User: The target is the UPF0250 protein C8D91_1698 from Pseudomonadota.

Target sequence: MIEMTDDIKEPNGFEFPCEYPVKAMGPNTDEFVKKITELVRQHAPEVSSNSVHSRVSSTGKYISVTVLVYAHSRNHLINIYQDLRADKEVVWTL

Starting antibody Fv, numbered sequentially along each chain: VH: QVQLVQSGAEVKKPGSSVKVSCKASGYDDVTDDIHWVRQAPGQGLEWMGWIDIDIGTKQYNEKFKGRVTITADKSTSTAYMELSSLRSEDTAVYYCARQGYGLDYWGQGTTVTVSS VL: DIQMTQSPSSLSASVGDRVTITCKASQNILNYLAWYQQKPGKAPKSLISSASTLQSGVPSRFSGSGSGTDFTLTISSLQPEDFATYFCQQGFLLPYTFGQGTKVEIK

Folding the sequences together gives this model.
Amino acid sequence: MIEMTDDIKEPNGFEFPCEYPVKAMGPNTDEFVKKITELVRQHAPEVSSNSVHSRVSSTGKYISVTVLVYAHSRNHLINIYQDLRADKEVVWTL
Amino acid sequence: QVQLVQSGAEVKKPGSSVKVSCKASGYDDVTDDIHWVRQAPGQGLEWMGWIDIDIGTKQYNEKFKGRVTITADKSTSTAYMELSSLRSEDTAVYYCARQGYGLDYWGQGTTVTVSS
Amino acid sequence: DIQMTQSPSSLSASVGDRVTITCKASQNILNYLAWYQQKPGKAPKSLISSASTLQSGVPSRFSGSGSGTDFTLTISSLQPEDFATYFCQQGFLLPYTFGQGTKVEIK
């Protein structure tokens, strides 16, 4: 069976497709950074170590993980954020 | 402790541009993210966009894309919002706000009046 | 965009009254809901984040509840300094959006 791929993207009225900085904040552990990266990679397989940036709070208690995602649509981002926000260690997302 | 101080009020003519500054100081366990929100007289709050002062990543509300430019100077912890091609309906108080669990810290606001 | 609808648009109440303001989101936003107080001529002040978490320095007479699409701000015993306009805001997805506001007037 020939696979039909539809290249029609959402209308370019809002910026899709685009590079989008998905942010999540939680415990300052290597495990948290890896978990966020993997949760995002399930929806954005292009994500690599070069796509991930993190910054530790001044007290060392929290880490903010930013994952640069090539977002195809608003629904693409919604799916990523739903998975991130379902994780009990995630304090907030942006 | 966290403090956001904005530049002073502006009176502008239609078709011109305005650039508002927001200097962040103080520290807590929140992000470098600065949001811009405006409020027309007697109206509600309208989100315009945001920037991460540290890495420069930004996004705009589609309503303002093409007219709004948000920038930052990391060395001074200052964010800027420039709105071009001003119209009378752009008359508003412009706020910067710092992201925490919500928009936890707000600047004092900058009144921009657009009149002919 | 996620629409936020507040009820009522305005209300009048006496000191000591229990005041309830509601906010409805056009889609599920989990608990990513914040409440702000704004007095005339002043910037908004954060009251509640994550639907129910009271911000530091906010009096305990303020509380928030709800999840999903339906949220409530309650002032258990209204005080004269609570005369203000109150806004809800979803922080689930950009663009962030605000309710239209509820003006609370003290009788």
């Amino acid at each position: 069976m020939i696979e039909m791929t539809d290249d029609i993207k959402e209308p370019n009225g809002f910026e899709f497709p685009c590079e989008y900085p998905v942010k999540a904040m939680g415990p300052n552990t290597d495990e948290f950074v890896k978990k966020i990266t993997e949760l995002v990679r399930q929806h954005a397989p292009e994500v690599s170590s070069n796509s991930v940036h993190s910054r530790v709070s001044s007290t060392g208690k929290y880490i903010s993980v930013t994952v640069l995602v090539y977002a195809h649509s608003r629904n693409h981002l919604i799916n990523i954020y739903q998975d991130l926000r379902a994780d009990k260690e995630v304090v907030w997302t942006l | 402790q966290v403090q956001l101080v904005q530049s002073g009020a502006e009176v502008k003519k239609p078709g011109s541009s305005v650039k508002v500054s927001c200097k962040a100081s103080g520290y807590d366990d929140v992000t470098d993210d600065i949001h811009w929100v405006r409020q027309a007289p007697g109206q509600g709050l309208e989100w315009m966009g945001w920037i991460d002062i540290d890495i420069g990543t930004k996004q705009y509300n589609e309503k303002f894309k093409g007219r709004v430019t948000i920038t930052a100077d990391k060395s001074t912890s200052t964010a800027y919002m420039e709105l071009s091609s001003l119209r009378s309906e752009d008359t508003a108080v412009y706020y910067c706000a710092r992201q925490g669990y919500g928009l936890d810290y707000w600047g004092q606001g900058t009144t921009v009046t657009v009149s002919s | 965009d996620i629409q936020m609808t507040q009820s009522p648009s305005s209300l009048s109440a006496s000191v000591g009254d229990r005041v309830t303001i509601t906010c409805k989101a056009s889609q599920n936003i989990l608990n990513y809901l914040a409440w702000y107080q704004q007095k005339p001529g002043k910037a908004p002040k954060s009251l509640i984040s994550s639907a129910s978490t009271l911000q530091s320095g906010v009096p305990s007479r303020f509380s928030g509840s709800g999840s999903g699409t339906d949220f409530t701000l309650t002032i258990s015993s209204l005080q004269p300094e609570d005369f203000a306009t109150y806004f809800c805001q979803q922080g689930f997805l950009l663009p962030y959006t605000f309710g239209q506001g509820t003006k609370v007037e003290i009788k």

Model: Every structure and outcome here is predicted, and none is measured.

User: What does leucine in place of VH Gly100, in CDR-H3, do?

Model: Computed binding goes down, so the starting design remains the running best. Neither version is placed reliably on the target, leaving no contacts to explain why.

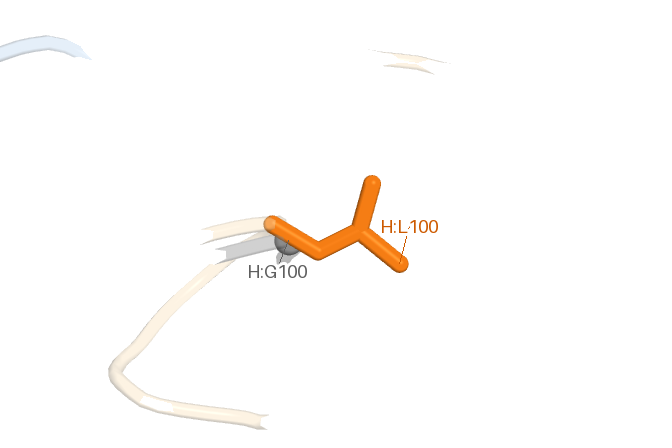
Leucine in place of VH Gly100, old in gray and new in orange, with no target residue (blue in close-ups) near enough to draw. The close-ups each come from a single predicted structure, whose polar contacts are dashed; the text follows the consensus of the predictions, so the two can differ.

User: And valine in place of VH Thr57, in CDR-H2?

Model: It is predicted to be beneficial and becomes the running best. The antibody now has a well-defined position, with Val57 against target Pro21. Valine has a methyl where threonine has a hydroxyl, which probably suits the nonpolar proline ring.

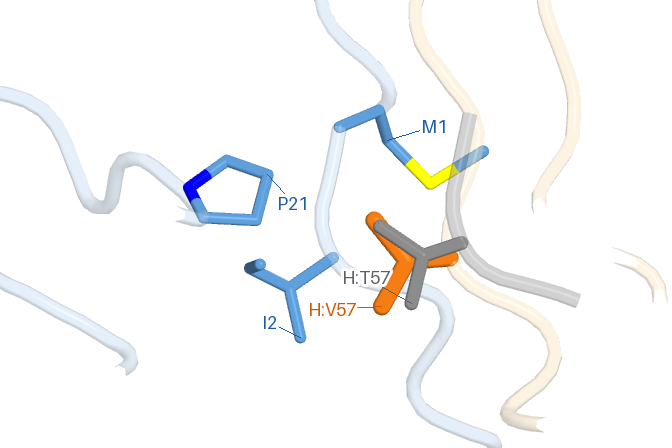
Valine in place of VH Thr57, with target Met1, Ile2 and Pro21.

User: What about tyrosine in place of VH Asp32, in CDR-H1?

Model: Computed binding goes up, and the mutation is kept. Asp32 forms a salt bridge with target Arg55, whereas tyrosine simply lies against it. VH Asp52 takes over the charge pairing, and VH Trp50 gains contact with target Lys23, so the benefit may come from this rearrangement.

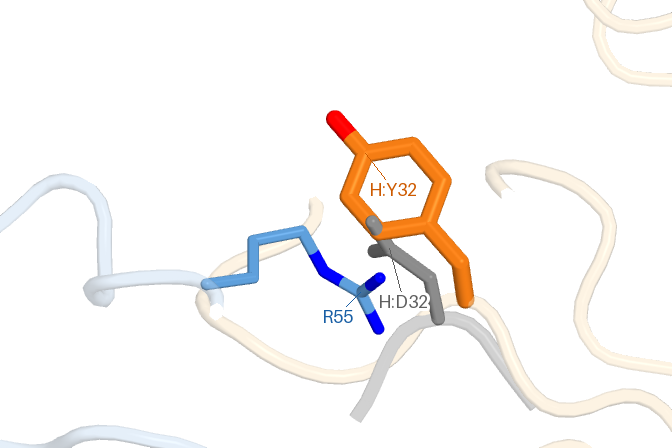
Tyrosine in place of VH Asp32, with target Arg55.

User: How does glutamate in place of VH Gln99, in CDR-H3, fare?

Model: It is predicted to be strongly deleterious and is dropped. Gln99 rests against target Trp92 and Leu94, while the glutamate variant has no dependable placement. The side chains are similar in shape, so the likely cost is burying a charge beside hydrophobic residues.

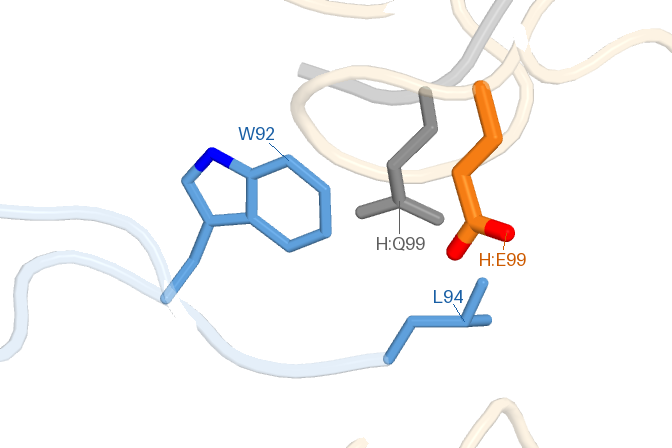
Glutamate in place of VH Gln99, with target Trp92 and Leu94.

User: What happens with glycine in place of VH Val30, in CDR-H1?

Model: It comes out far ahead in the prediction and becomes the running best. Val30 contacts target Met25 and Ser57 and makes a backbone hydrogen bond to Arg55. Glycine only grazes the target, but VH Tyr27 now meets target Ser58, while VH Thr31 and the Asp29 backbone engage target Ser57. Some contacts go, including the bridge from VH Asp52 to target Arg55. Removing the side chain seems to let the loop settle better overall.

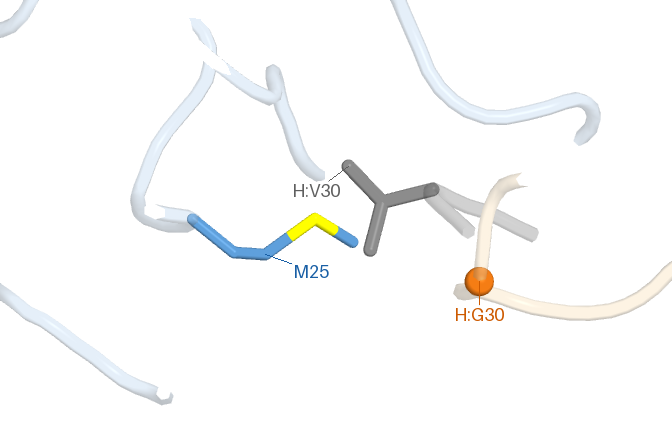
Glycine in place of VH Val30, with target Met25 and the old binder laid onto the new pose.

User: On this background, what does leucine in place of VH Gly100 do?

Model: Computed binding falls sharply, so glycine stays. Gly100 just brushes target Trp92; leucine reaches target Met25 and makes a backbone hydrogen bond to Trp92. However, VH Tyr27 leaves target Ser58, and VH Asp29 loses its hydrogen bonds to target Ser57 and Thr59. The added bulk may displace CDR-H1.

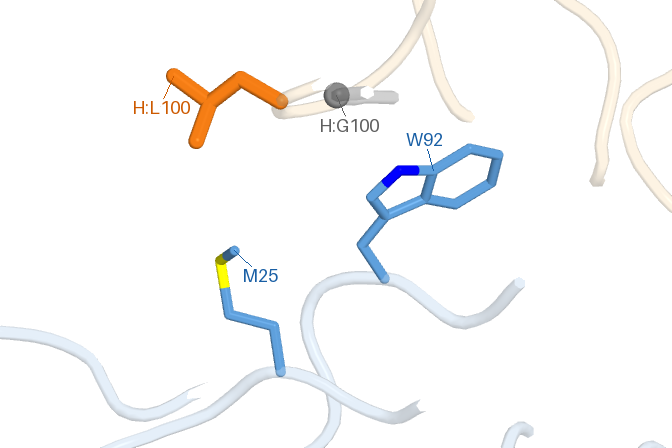
Leucine in place of VH Gly100, with target Met25 and Trp92.

User: And serine in place of VH Asp29, in CDR-H1?

Model: That is predicted to be harmful and is not kept. Asp29 hydrogen-bonds to target Ser57 and Thr59 and lies against Lys61 and Tyr62. Serine retains only a faint contact with target Ser57. Shorter and uncharged, it probably cannot fill this polar site beside a lysine.

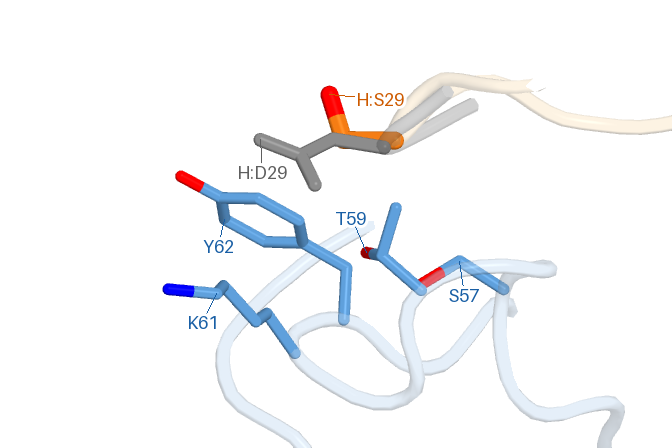
Serine in place of VH Asp29, with target Ser57, Thr59, Lys61 and Tyr62.

User: What about alanine in place of VH Gly30?

Model: It comes out behind the running best in the prediction. Like valine, alanine contacts target Ser57 and bonds through its backbone to Arg55. Its neighbors switch partners, with VH Tyr27 losing target Ser58 and the VH Asp29 backbone moving from target Ser57 to Arg55. Even a methyl appears to disturb the loop arrangement that glycine allows.

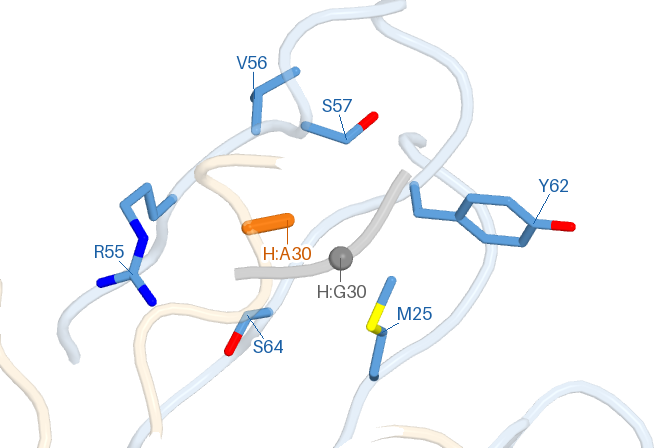
Alanine in place of VH Gly30, with target Met25, Arg55 and Ser57 and the old binder laid onto the new pose.

User: How does phenylalanine in place of VH Tyr101, in CDR-H3, do?

Model: The mutation is predicted to destabilize the complex, so tyrosine stays. Both rings touch target Val91, and phenylalanine adds Trp92, but VH Asp29 and Thr31 lose their hold on target Ser57. The tyrosine hydroxyl has no evident partner, so the local contacts do not explain the preference.

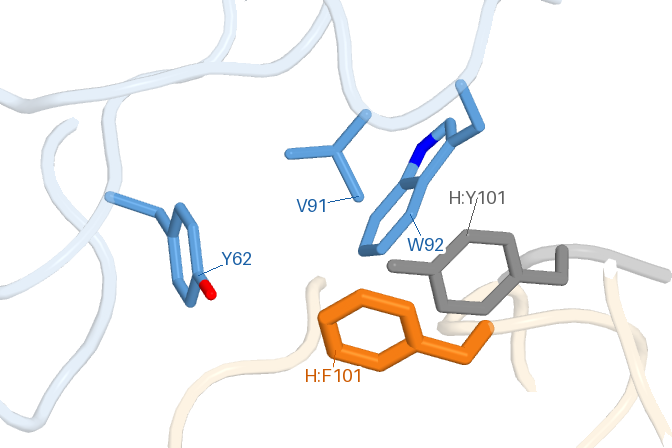
Phenylalanine in place of VH Tyr101, with target Tyr62, Val91 and Trp92.

User: What does isoleucine in place of VL Leu94, in CDR-L3, do?

Model: Computed binding goes down steeply, and the running best stands. The leucine touches both Phe14 and Leu94 of the target, while isoleucine keeps only Phe14. CDR-H1 contacts with target Ser57 also go. Since both residues are hydrophobic, the trouble is probably isoleucine's branching nearer the backbone.

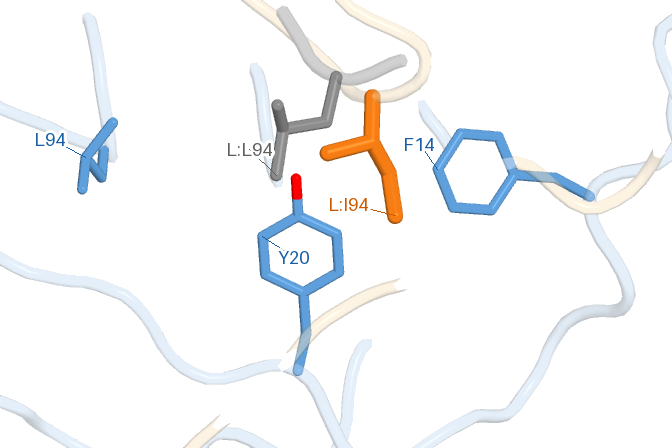
Isoleucine in place of VL Leu94, with target Phe14, Tyr20 and Leu94.

User: And tryptophan in place of VH Gly100?

Model: It is predicted to be very harmful and is discarded. The large ring lies against target Met25 and Trp92, where glycine makes little contact, but VH Tyr27 and Asp29 lose the same interactions as with leucine. Both mutations suggest that filling this space costs CDR-H1 its fit.

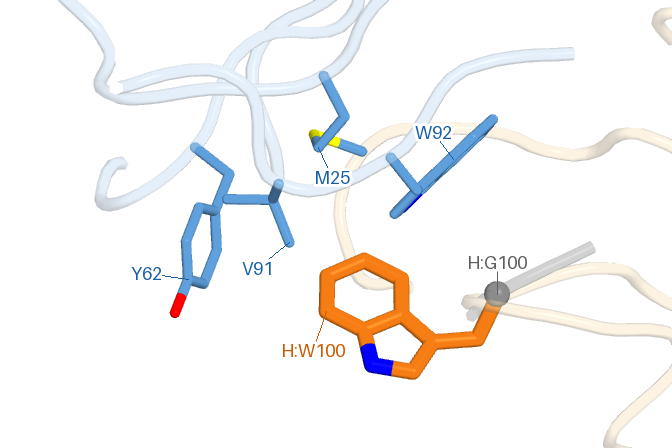
Tryptophan in place of VH Gly100, with target Met25, Tyr62, Val91 and Trp92.

User: What if a trial combines methionine in place of VH Asp52 with isoleucine in place of VH Val57, both in CDR-H2?

Model: The pair comes out far behind in the prediction, and neither is kept. In the running best, Asp52 forms a salt bridge with target Lys23 and Val57 meets target Pro21; the variant cannot be positioned with confidence. Losing the charge pair is a plausible cause, but this trial does not separate the mutations.

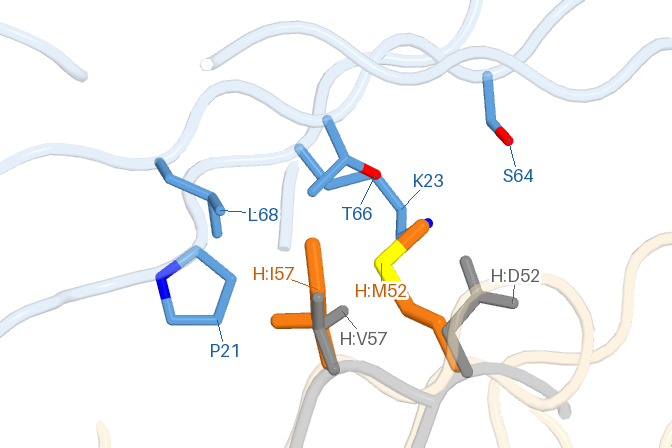
Methionine in place of VH Asp52 and isoleucine in place of VH Val57, laid onto the earlier pose, with target Pro21, Lys23 and Thr66.

User: How about isoleucine in place of VL Leu93 with phenylalanine in place of VL Leu94?

Model: Together they are predicted to destabilize the complex greatly, so both leucines stay. Position 93 shifts from target Arg74, Ile78 and Tyr81 to Tyr20 and Leu77. Phenylalanine keeps target Phe14 and adds a backbone hydrogen bond to Tyr20, while VH His35 loses target Leu94. The new shapes may reseat CDR-L3 unfavorably, though neither can be blamed alone.

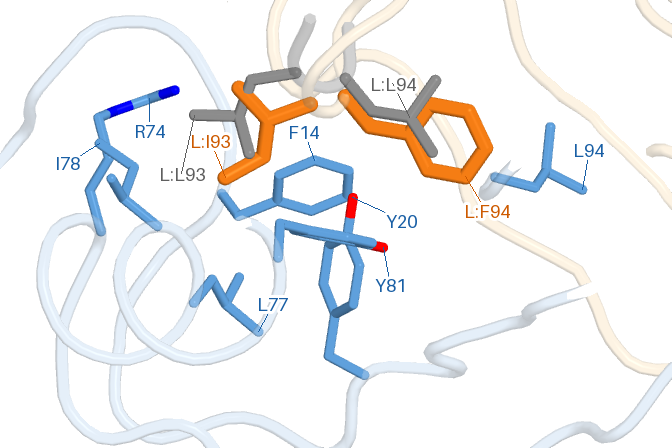
Isoleucine in place of VL Leu93 and phenylalanine in place of VL Leu94, with target Phe14, Tyr20, Arg74, Leu77 and Ile78.

User: And phenylalanine in place of VL Tyr96, also in CDR-L3?

Model: Computed binding drops a long way, and tyrosine is retained. Tyr96 skims target Thr93 and Leu94. Phenylalanine sits more firmly on that leucine, but VL Leu94 loses contact with it, and CDR-H1 loses contacts with target Ser57. The closer ring may unsettle its neighbors, though the contacts hardly account for so large a drop.

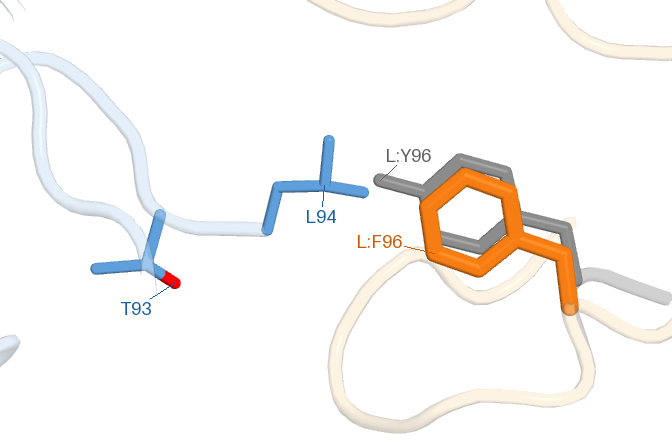
Phenylalanine in place of VL Tyr96, with target Thr93 and Leu94.

User: What about aspartate in place of VL Leu30 with glutamine in place of VL Tyr32, in CDR-L1?

Model: This pair is predicted to be helpful and joins the running best. Position 30 has no lasting target contact either way, and glutamine lies against target Arg85 as tyrosine does. Some contacts disappear, including VL Leu93 with target Tyr81 and VL Leu94 with target Leu94, so contacts do not explain the gain. A more polar, negative loop may suit the arginine, but neither mutation can take sole credit.

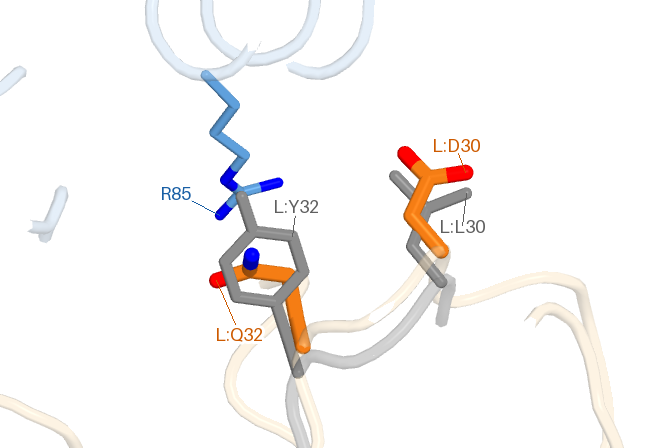
Aspartate in place of VL Leu30 and glutamine in place of VL Tyr32, with target Arg85.

User: What does threonine in place of VL Leu93 do?

Model: It is predicted to be deleterious and is set aside. Leucine rests against Arg74 and Ile78 on a target helix. Threonine hydrogen-bonds to that arginine but gives up the isoleucine, and the new bond apparently does not repay the lost nonpolar contact.

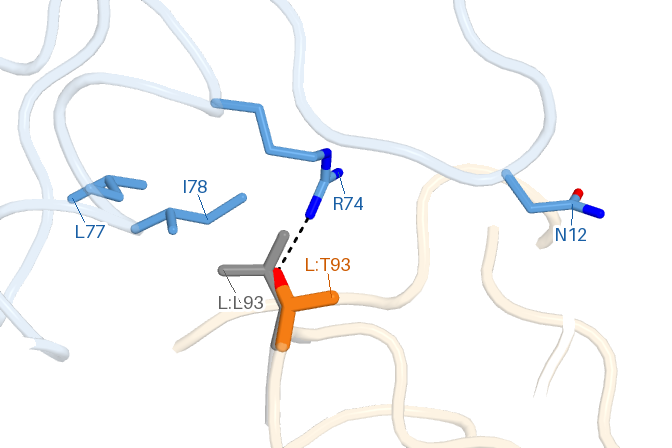
Threonine in place of VL Leu93, with target Asn12, Arg74, Leu77 and Ile78.

User: And proline in place of VH Asp33, in CDR-H1, with arginine in place of VL Tyr96?

Model: Computed binding goes far down, leaving the running best unchanged. Proline keeps contact with target Lys23 and Leu94 and adds Trp92, but lacks aspartate's salt bridge to Lys23. VH Tyr27 and Asp28 also lose interactions around target Ser58 and Thr59. Arginine, like tyrosine, scarcely reaches target Thr93 and Leu94. The lost bridge, a stiffer backbone or the new positive charge could each contribute.

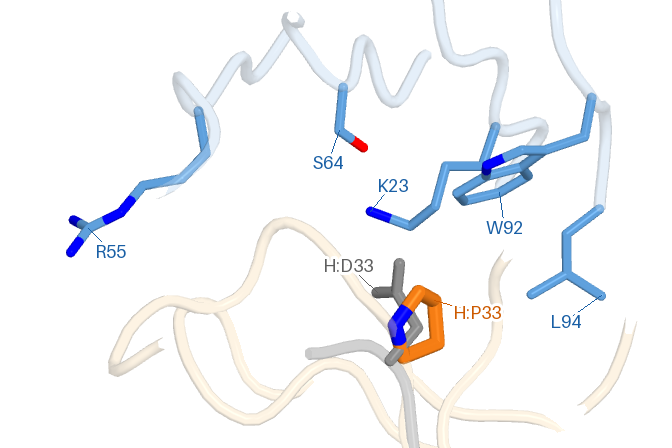
Proline in place of VH Asp33, with target Lys23, Arg55, Trp92 and Leu94.

User: Which design is best overall?

Model: It has glycine in place of Val30, tyrosine in place of Asp32 and valine in place of Thr57 in VH, plus aspartate in place of Leu30 and glutamine in place of Tyr32 in VL. It comes out far ahead of the start in the prediction, with a confidently modelled interface.

Its sequence: VH: QVQLVQSGAEVKKPGSSVKVSCKASGYDDGTYDIHWVRQAPGQGLEWMGWIDIDIGVKQYNEKFKGRVTITADKSTSTAYMELSSLRSEDTAVYYCARQGYGLDYWGQGTTVTVSS VL: DIQMTQSPSSLSASVGDRVTITCKASQNIDNQLAWYQQKPGKAPKSLISSASTLQSGVPSRFSGSGSGTDFTLTISSLQPEDFATYFCQQGFLLPYTFGQGTKVEIK

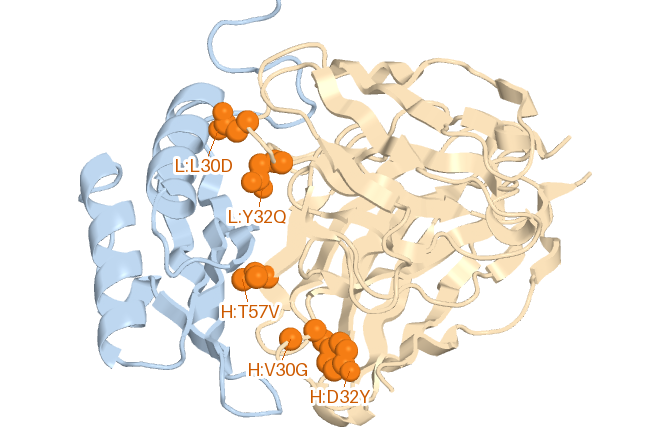
The whole final complex, with the target pale blue, the binder pale orange and side chains that differ from the start as orange spheres.

User: What does this target want from a binder?

Model: The predictions favor acidic side chains facing its basic strand residues: VH Asp33 and Asp52 pair with target Lys23, and Asp52 also with target Arg55. They favor glycine at VH 30 and aspartate at VH 29, which appear to fit CDR-H1 along target Ser57 to Tyr62.

At the nonpolar patches they prefer uncharged partners of particular shapes: VH Val57 on target Pro21, VH Gln99 on target Trp92 and Leu94, VL Leu93 on target Ile78, and VL Leu94 on target Phe14. VL Asp30 and Gln32 are favored as a pair, with the glutamine against target Arg85.

The predictions argue against a side chain at VH 30, bulk at VH 100, a negative charge at VH 99, reshaping the CDR-L3 leucines, and removing the hydroxyl of VH Tyr101 or VL Tyr96. Mutations that add a local contact while loosening CDR-H1 repeatedly lower computed binding.